# Mutating a minibinder against a PaaI family thioesterase

The target is a PaaI family thioesterase from Arcanobacterium.

Target sequence: MAENKIDLEAFTSLSARREFLANLPQLTADFQALLGDDLLRLGLEVHVAGGEMAICSLGVAGFRQHQGICMGGANALLGECAGSFAASLAAPAGKIAIGTDIQMRHLRVTKSGRIYCLARQLRISANSGVYSLRIYREDGELTAAGSHACVFK

Starting binder: SMAERLIFLMEGNLESMIALAERHVGEMSLEKKRRVLKAIVRRAKRLKKFLAKNGTKEQRKKAKRILKKLKKIFKKFKKDPNFDIAGALAKIR

Structure prediction before any mutation:
Amino acid sequence: MAENKIDLEAFTSLSARREFLANLPQLTADFQALLGDDLLRLGLEVHVAGGEMAICSLGVAGFRQHQGICMGGANALLGECAGSFAASLAAPAGKIAIGTDIQMRHLRVTKSGRIYCLARQLRISANSGVYSLRIYREDGELTAAGSHACVFK
Amino acid sequence: SMAERLIFLMEGNLESMIALAERHVGEMSLEKKRRVLKAIVRRAKRLKKFLAKNGTKEQRKKAKRILKKLKKIFKKFKKDPNFDIAGALAKIR
């Protein structure tokens, strides 16, 4: 199980990351009934759905500030969505996932295209879950890093 | 390889869709149930197609078996809107 997890940071080149991102599945329509309408209007897309890992993306056009640079808050929003989605899939039977914390460090600017957040499970217990968050732009560059924490009730 | 990674993701996505449908189908309208089952079948068809070119013999065999079961579930639901979708999906894995 652990050795089958996907880790873009282990990819040796940006072109390998770019190829991976460009070939991601598109699941947004398939999960429409499970996503909120407001997130769909903001352009949230789902590519990978799993309790151990989820990948979501967001177009930056609706989040650009005066200088044409995507606001840092879009990273946090995308990370919350990806982390919460993964946590909901990982929640123990009879429990729901309730987010308690989001942390995001903005590393590089993005001006156009889509950003992709990979949420990877760090720890799941009977009562809580923690995910690492990594956000990449279309060229494969890491542009933000953080974590999502939740409780299961 | 990239193909192996994509197969891992596509198989996981299908498994996740089935699990979410099993968990939530009792809360869905008939229209939503139809849409979700159709989406699961579509996803299983895409996986089978990808594995035909990129998968092992065992992966292809498993994908064909799962798709056949999913199509049967969808067919039963179309004939009987009260069909126990959750119970049937639970038996696939």

All structures and effects on binding here come from a structure prediction model's assessment of the interface, not from measurement.

1. The first mutation is S16->A, in binder helix 1, where serine packs against target A49 and hydrogen-bonds to its backbone. Predicted affinity decreases, so the starting binder remains the parent sequence. The mutant cannot be placed confidently on the target. Alanine lacks a hydroxyl, so the lost hydrogen bond is a likely cause.

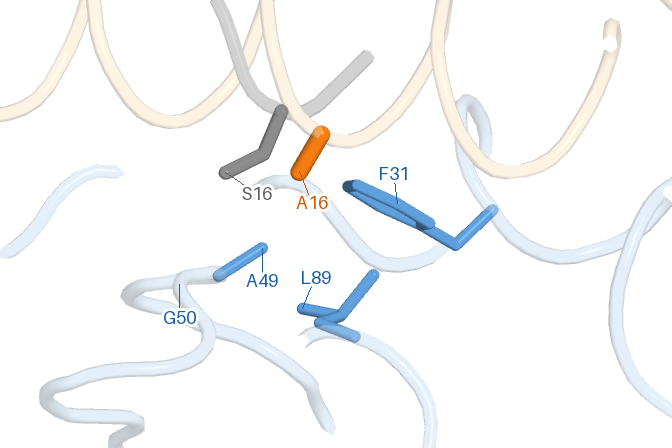
S16->A near target F31, A49 and L89, with the old side chain gray, the new one orange and target residues blue. The close-ups each come from a single predicted structure, whose polar contacts are dashed; a bond that most other predictions lack is treated as absent in the text.

2. Next comes R5->M/R23->Y/V36->A/R42->N. In helix 1, R5 touches target F11, and R23 bonds to the backbone of target S88 and A91. In helix 2, V36 has no steady partner and R42 forms a salt bridge with target D30. Predicted affinity increases greatly, and this becomes the parent sequence. M5 nestles against target I6, A10 and F20, A36 meets L34, Y23 grazes G94 and K95, and N42 loses the bridge. Methionine plausibly suits its nonpolar patch better than arginine, but no single mutation can be credited.

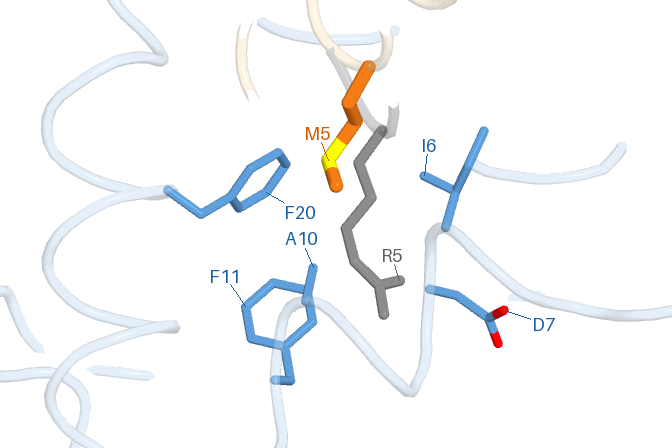
R5->M near target I6, A10, F11 and F20.

3. Y23->E replaces the tyrosine that grazes target G94 and K95. The modelled interface deteriorates sharply. E23 finds no steady partner, and binder L6 and L9 lose target L27. Glutamate cannot normally donate a hydrogen bond, so it may be ill suited to the backbone carbonyls nearby.

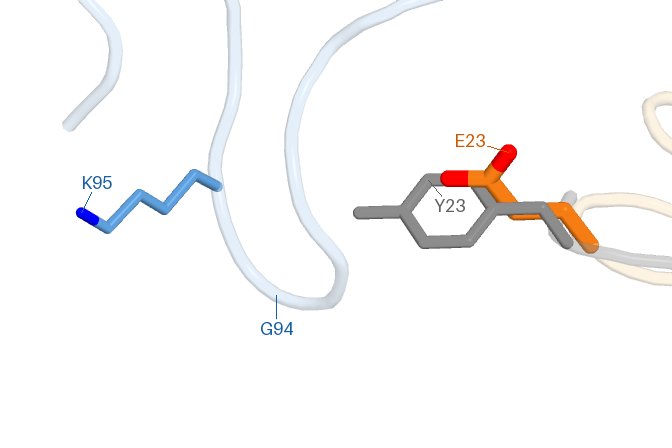
Y23->E near target G94 and K95.

4. A39->V/R43->Q alters helix 2, where A39 lightly contacts target D30 and A33, and R43 bonds to the backbone of target L27 and T28. The pair is predicted to be helpful and joins the parent sequence. V39 packs against target D30, A33 and L34, while Q43 only brushes A29. Valine's extra bulk may fill a gap, although neither mutation is tested alone.

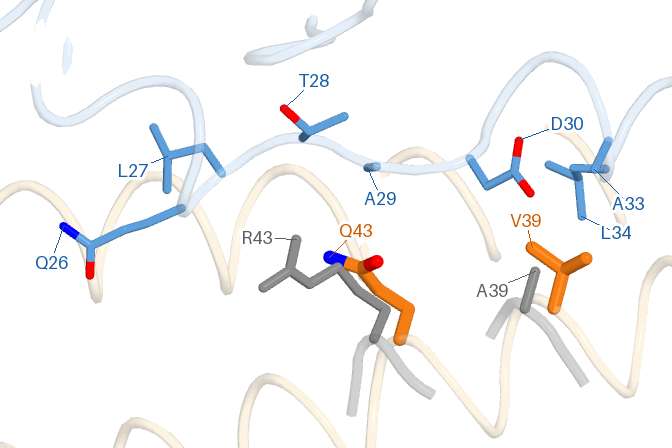
A39->V/R43->Q along target Q26 through D30, with A33 and L34.

5. M10->L swaps a helix 1 residue resting on target L27. Predicted affinity decreases steeply. Leucine still touches L27, but the binder shifts, and its N13 loses hydrogen bonds to the backbone of target L27 and A49. A branched side chain may fit less well here than flexible methionine.

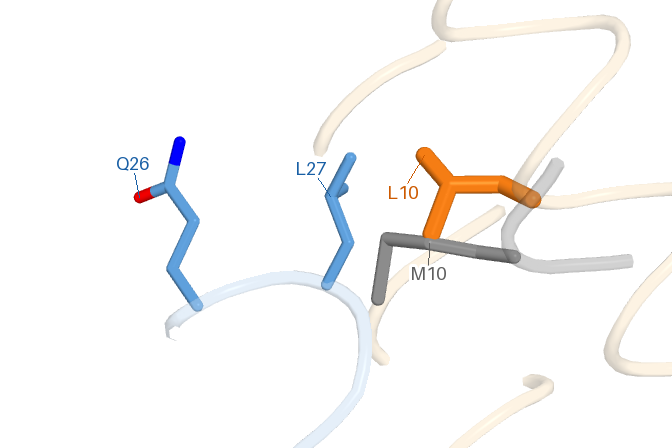
M10->L beside target Q26 and L27.

6. In E4->M/F8->W/L20->V/A36->S, the best-connected original residue is L20, which packs against target F31, L35 and L89. E4 has no steady partner, F8 skims target A2, and A36 skims L34. The combination is predicted to be very harmful. No reliable binding arrangement emerges. Shortening L20 could weaken its hydrophobic packing, but the other mutations may also contribute.

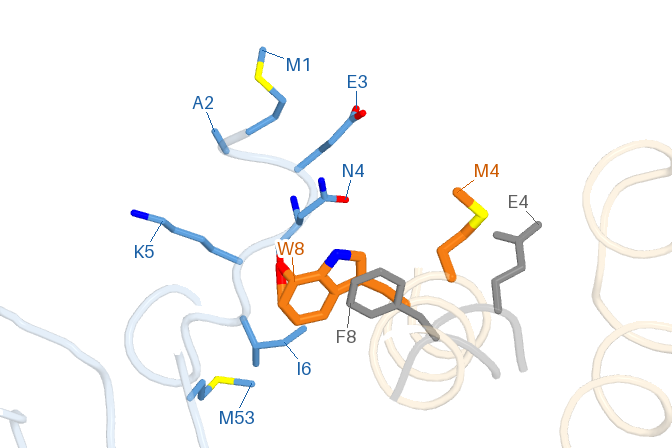
F8->W/E4->M near target M1 through I6 and M53.

7. F8->H/S16->T/M17->W/A21->F falls entirely in helix 1. S16 bonds to the target A49 backbone and touches F31 and L89, while M17 lies across target A29, D30, F31 and L34. F8 and A21 make glancing contacts with target A2 and L34, respectively. The modelled interface deteriorates severely, leaving no confident placement. Crowding from the larger residues at 16, 17 and 21 is a possible explanation.

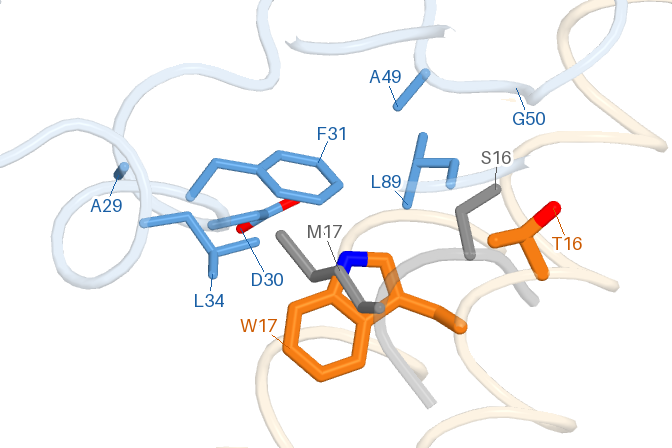
M17->W/S16->T near target F31, L34, A49 and L89.

8. N13->E changes the helix 1 asparagine that hydrogen-bonds to the backbone of target L27, H47 and A49 and packs against F31. Predicted affinity decreases drastically, and the model cannot settle on a complex. Asparagine's amide both donates and accepts hydrogen bonds. Glutamate is longer, only accepts, and would probably bury a charge.

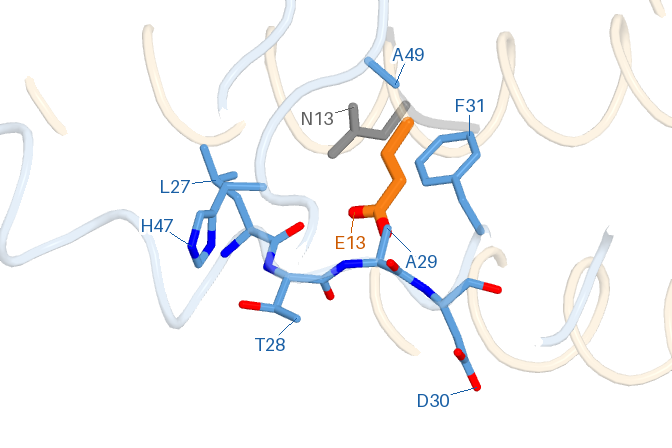
N13->E, laid onto the parent's pose, near target L27, F31, H47 and A49.

9. N13->F puts an aromatic ring at the same backbone-binding position. This too is predicted to be very harmful, again without a trustworthy placement. Since both a charged and a hydrophobic replacement fare badly, the site probably needs asparagine's compact size and bonding pattern.

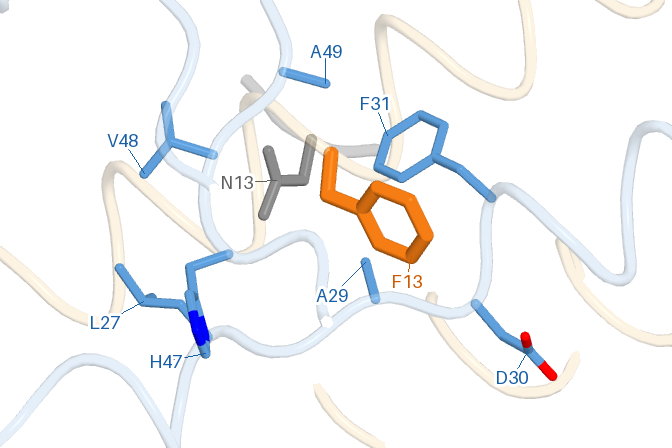
N13->F, laid onto the parent's pose, near target F31, H47, V48 and A49.

10. Y23->R restores the starting residue in place of a tyrosine that now bonds to the target K95 backbone. The modelled interface improves, giving a new parent sequence. R23 regains its hydrogen bonds to the backbone of target S88 and A91, and binder M5 recovers target I6. Arginine over tyrosine over glutamate is an order consistent with a site that rewards hydrogen-bond donors. It also suggests that mutant 2 advanced despite its tyrosine.

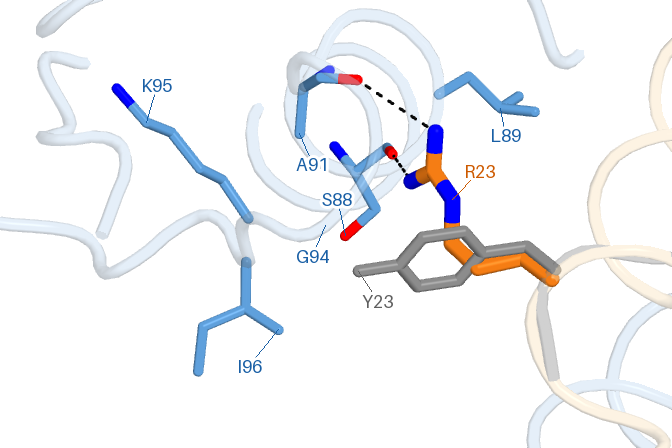
Y23->R near target S88, A91 and K95.

11. F50->V shrinks a helix 2 residue that just reaches target Q26. Predicted affinity decreases. Valine has no steady target contact, and binder M5 loses target A10. So light a contact hardly explains the result; the ring might also support the binder's own fold.

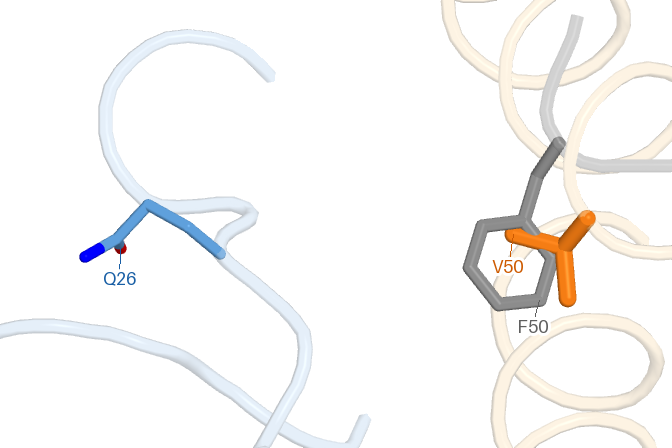
F50->V near target Q26.

12. M17->S removes the long side chain spanning target A29, D30, F31 and L34. The modelled interface deteriorates badly. Serine keeps only a faint contact with L34, the binder moves, and its M5 loses target I6, E9 and A10. A new salt bridge from binder R46 to target D30 apparently cannot replace the missing packing.

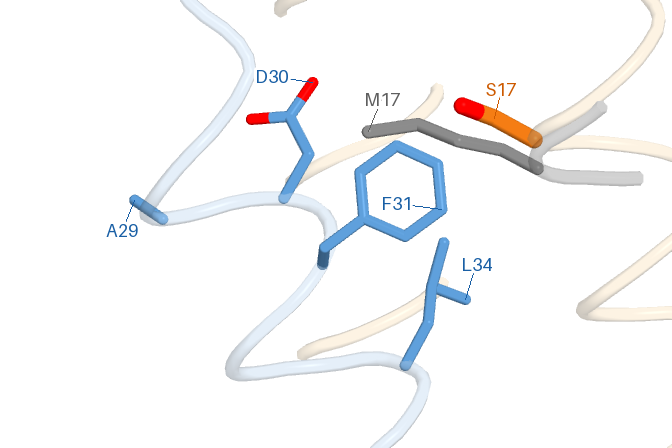
M17->S near target A29, D30, F31 and L34.

13. M5->L/L6->A/M17->F/A19->P revisits helix 1. M5 contacts target I6, E9, A10 and F20, L6 contacts N23 and L27, M17 covers the F31 patch, and A19 has no steady partner. Predicted affinity decreases heavily. In a shifted pose, L5 reaches target L8 and M53, A6 meets F20, and F17 takes up L27, which binder L9, M10 and N13 lose. Proline may also distort the helix, but the causes cannot be separated.

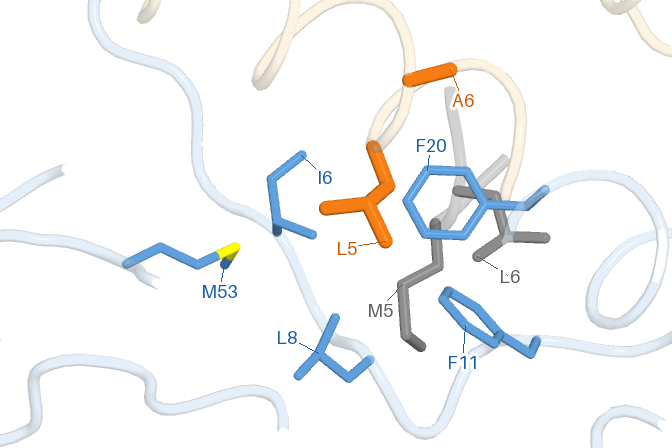
M5->L/L6->A near target I6, L8, F20 and M53, with the old binder laid onto the new pose.

14. R35->A trims a helix 2 arginine that only brushes target A33. The mutation is predicted to be highly harmful. Alanine has no steady partner, and binder L6 and L9 lose target L27. The arginine's slight contact does not account for such a large effect.

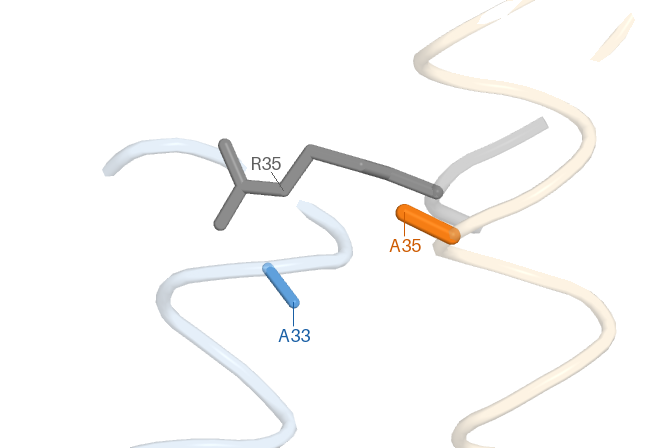
R35->A near target A33.

15. V39->K puts a positive charge where valine packs against target D30 and A33. The modelled interface deteriorates markedly. Lysine forms a salt bridge with D30 but loses A33, and binder M17 loses target A29 and D30. Compact packing seems to matter more here than pairing charges.

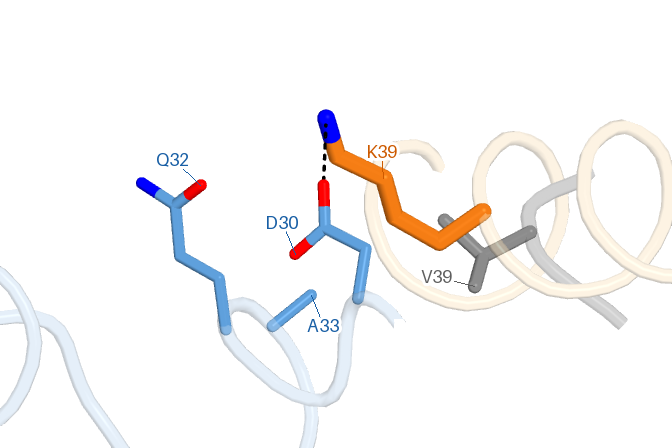
V39->K near target D30, Q32 and A33.

16. E4->M/L6->Y/M10->Y/L20->D replaces E4, now salt-bridged to target K5, L6 and M10, both on target L27, and L20, on target F31, L35 and L89. Predicted affinity decreases sharply. The binder repositions: M4 has no steady partner, Y6 bonds to the backbone of target E19 and F20, Y10 meets P25, and D20 bonds to the G51 backbone. Placing aspartate in a hydrophobic patch is one plausible cost among several.

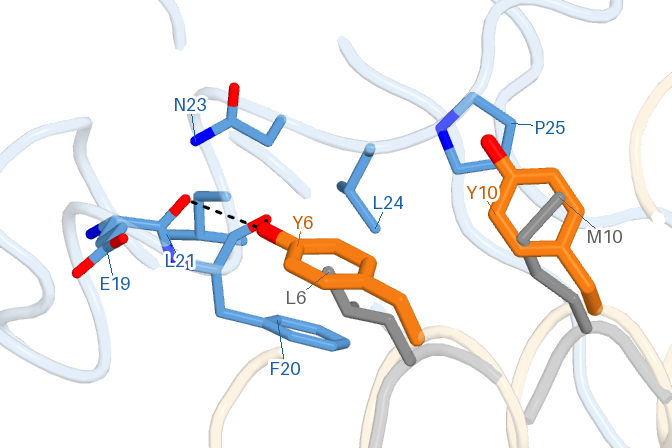
L6->Y/M10->Y near target E19, F20, N23 and P25, with the old binder laid onto the new pose.

17. M17->E offers a charged side chain of similar length to the methionine on target A29, D30, F31 and L34. It is predicted to be strongly harmful. The pose changes, and E17 retains only F31. Length alone seems insufficient, as a carboxylate suits neither the nonpolar surface nor the acidic D30.

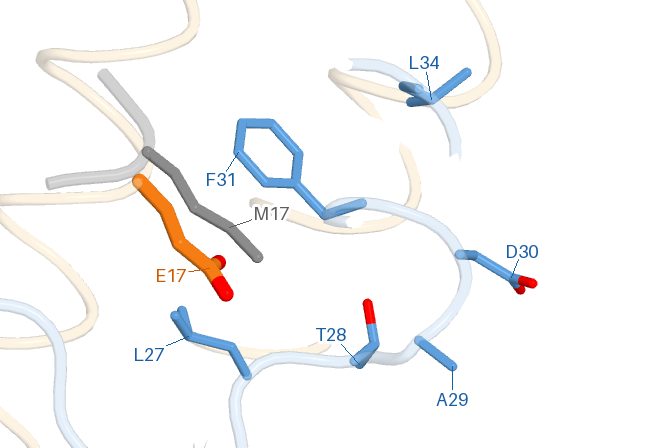
M17->E near target A29, D30, F31 and L34.

18. F8->L/M17->F exchanges hydrophobic residues: F8 rests on target A2, and M17 on the F31 patch. The modelled interface deteriorates greatly. L8 keeps A2 and F17 trades target A29 for L27, but the binder shifts and its M5 loses target E9 and A10. The rigid ring may fit poorly, though F8->L could share responsibility.

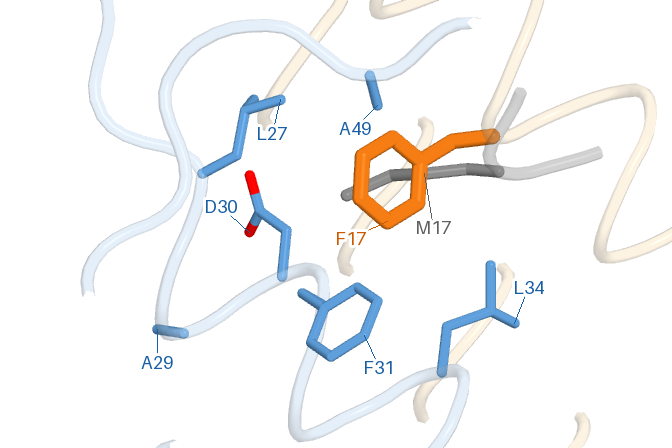
M17->F near target L27, D30, F31 and L34.

The best design is mutant 10, which carries R5->M/V36->A/A39->V/R42->N/R43->Q. Its interface is confidently modelled, and its predicted affinity is far above that of the starting binder.

Final binder: SMAEMLIFLMEGNLESMIALAERHVGEMSLEKKRRALKVIVNQAKRLKKFLAKNGTKEQRKKAKRILKKLKKIFKKFKKDPNFDIAGALAKIR

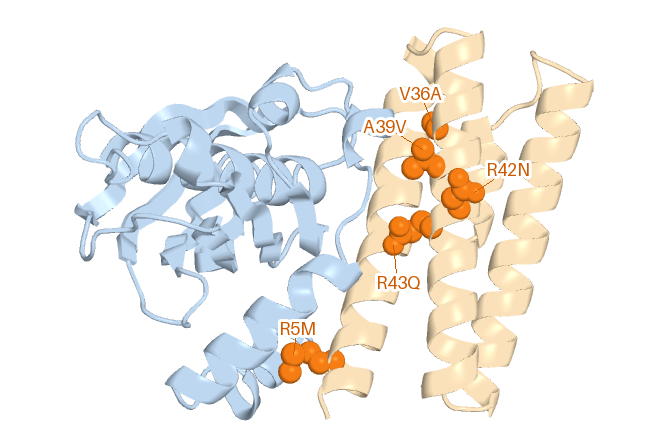
The final complex, with the target pale blue, the binder pale orange and side chains that differ from the start as orange spheres.

Against this target, the predictions favor a first helix that combines hydrophobic packing with hydrogen bonds to the target backbone. The preferred polar anchors are asparagine at binder position 13, for target L27, H47 and A49, serine at 16, for A49, and arginine at 23, for S88 and A91. Flexible methionines are favored at 10, on target L27, and at 17, across the F31 patch. With less direct evidence, the predictions also support M5 near target I6 and F20, L6 and L9 on L27, and L20 against F31, L35 and L89.

In helix 2, they favor a compact nonpolar valine at 39 and retaining R35 and F50, whose roles are unclear. They argue against acidic residues at 13, 17 and 23, rings at 13 and probably 17, and giving up packing for a salt bridge to target D30.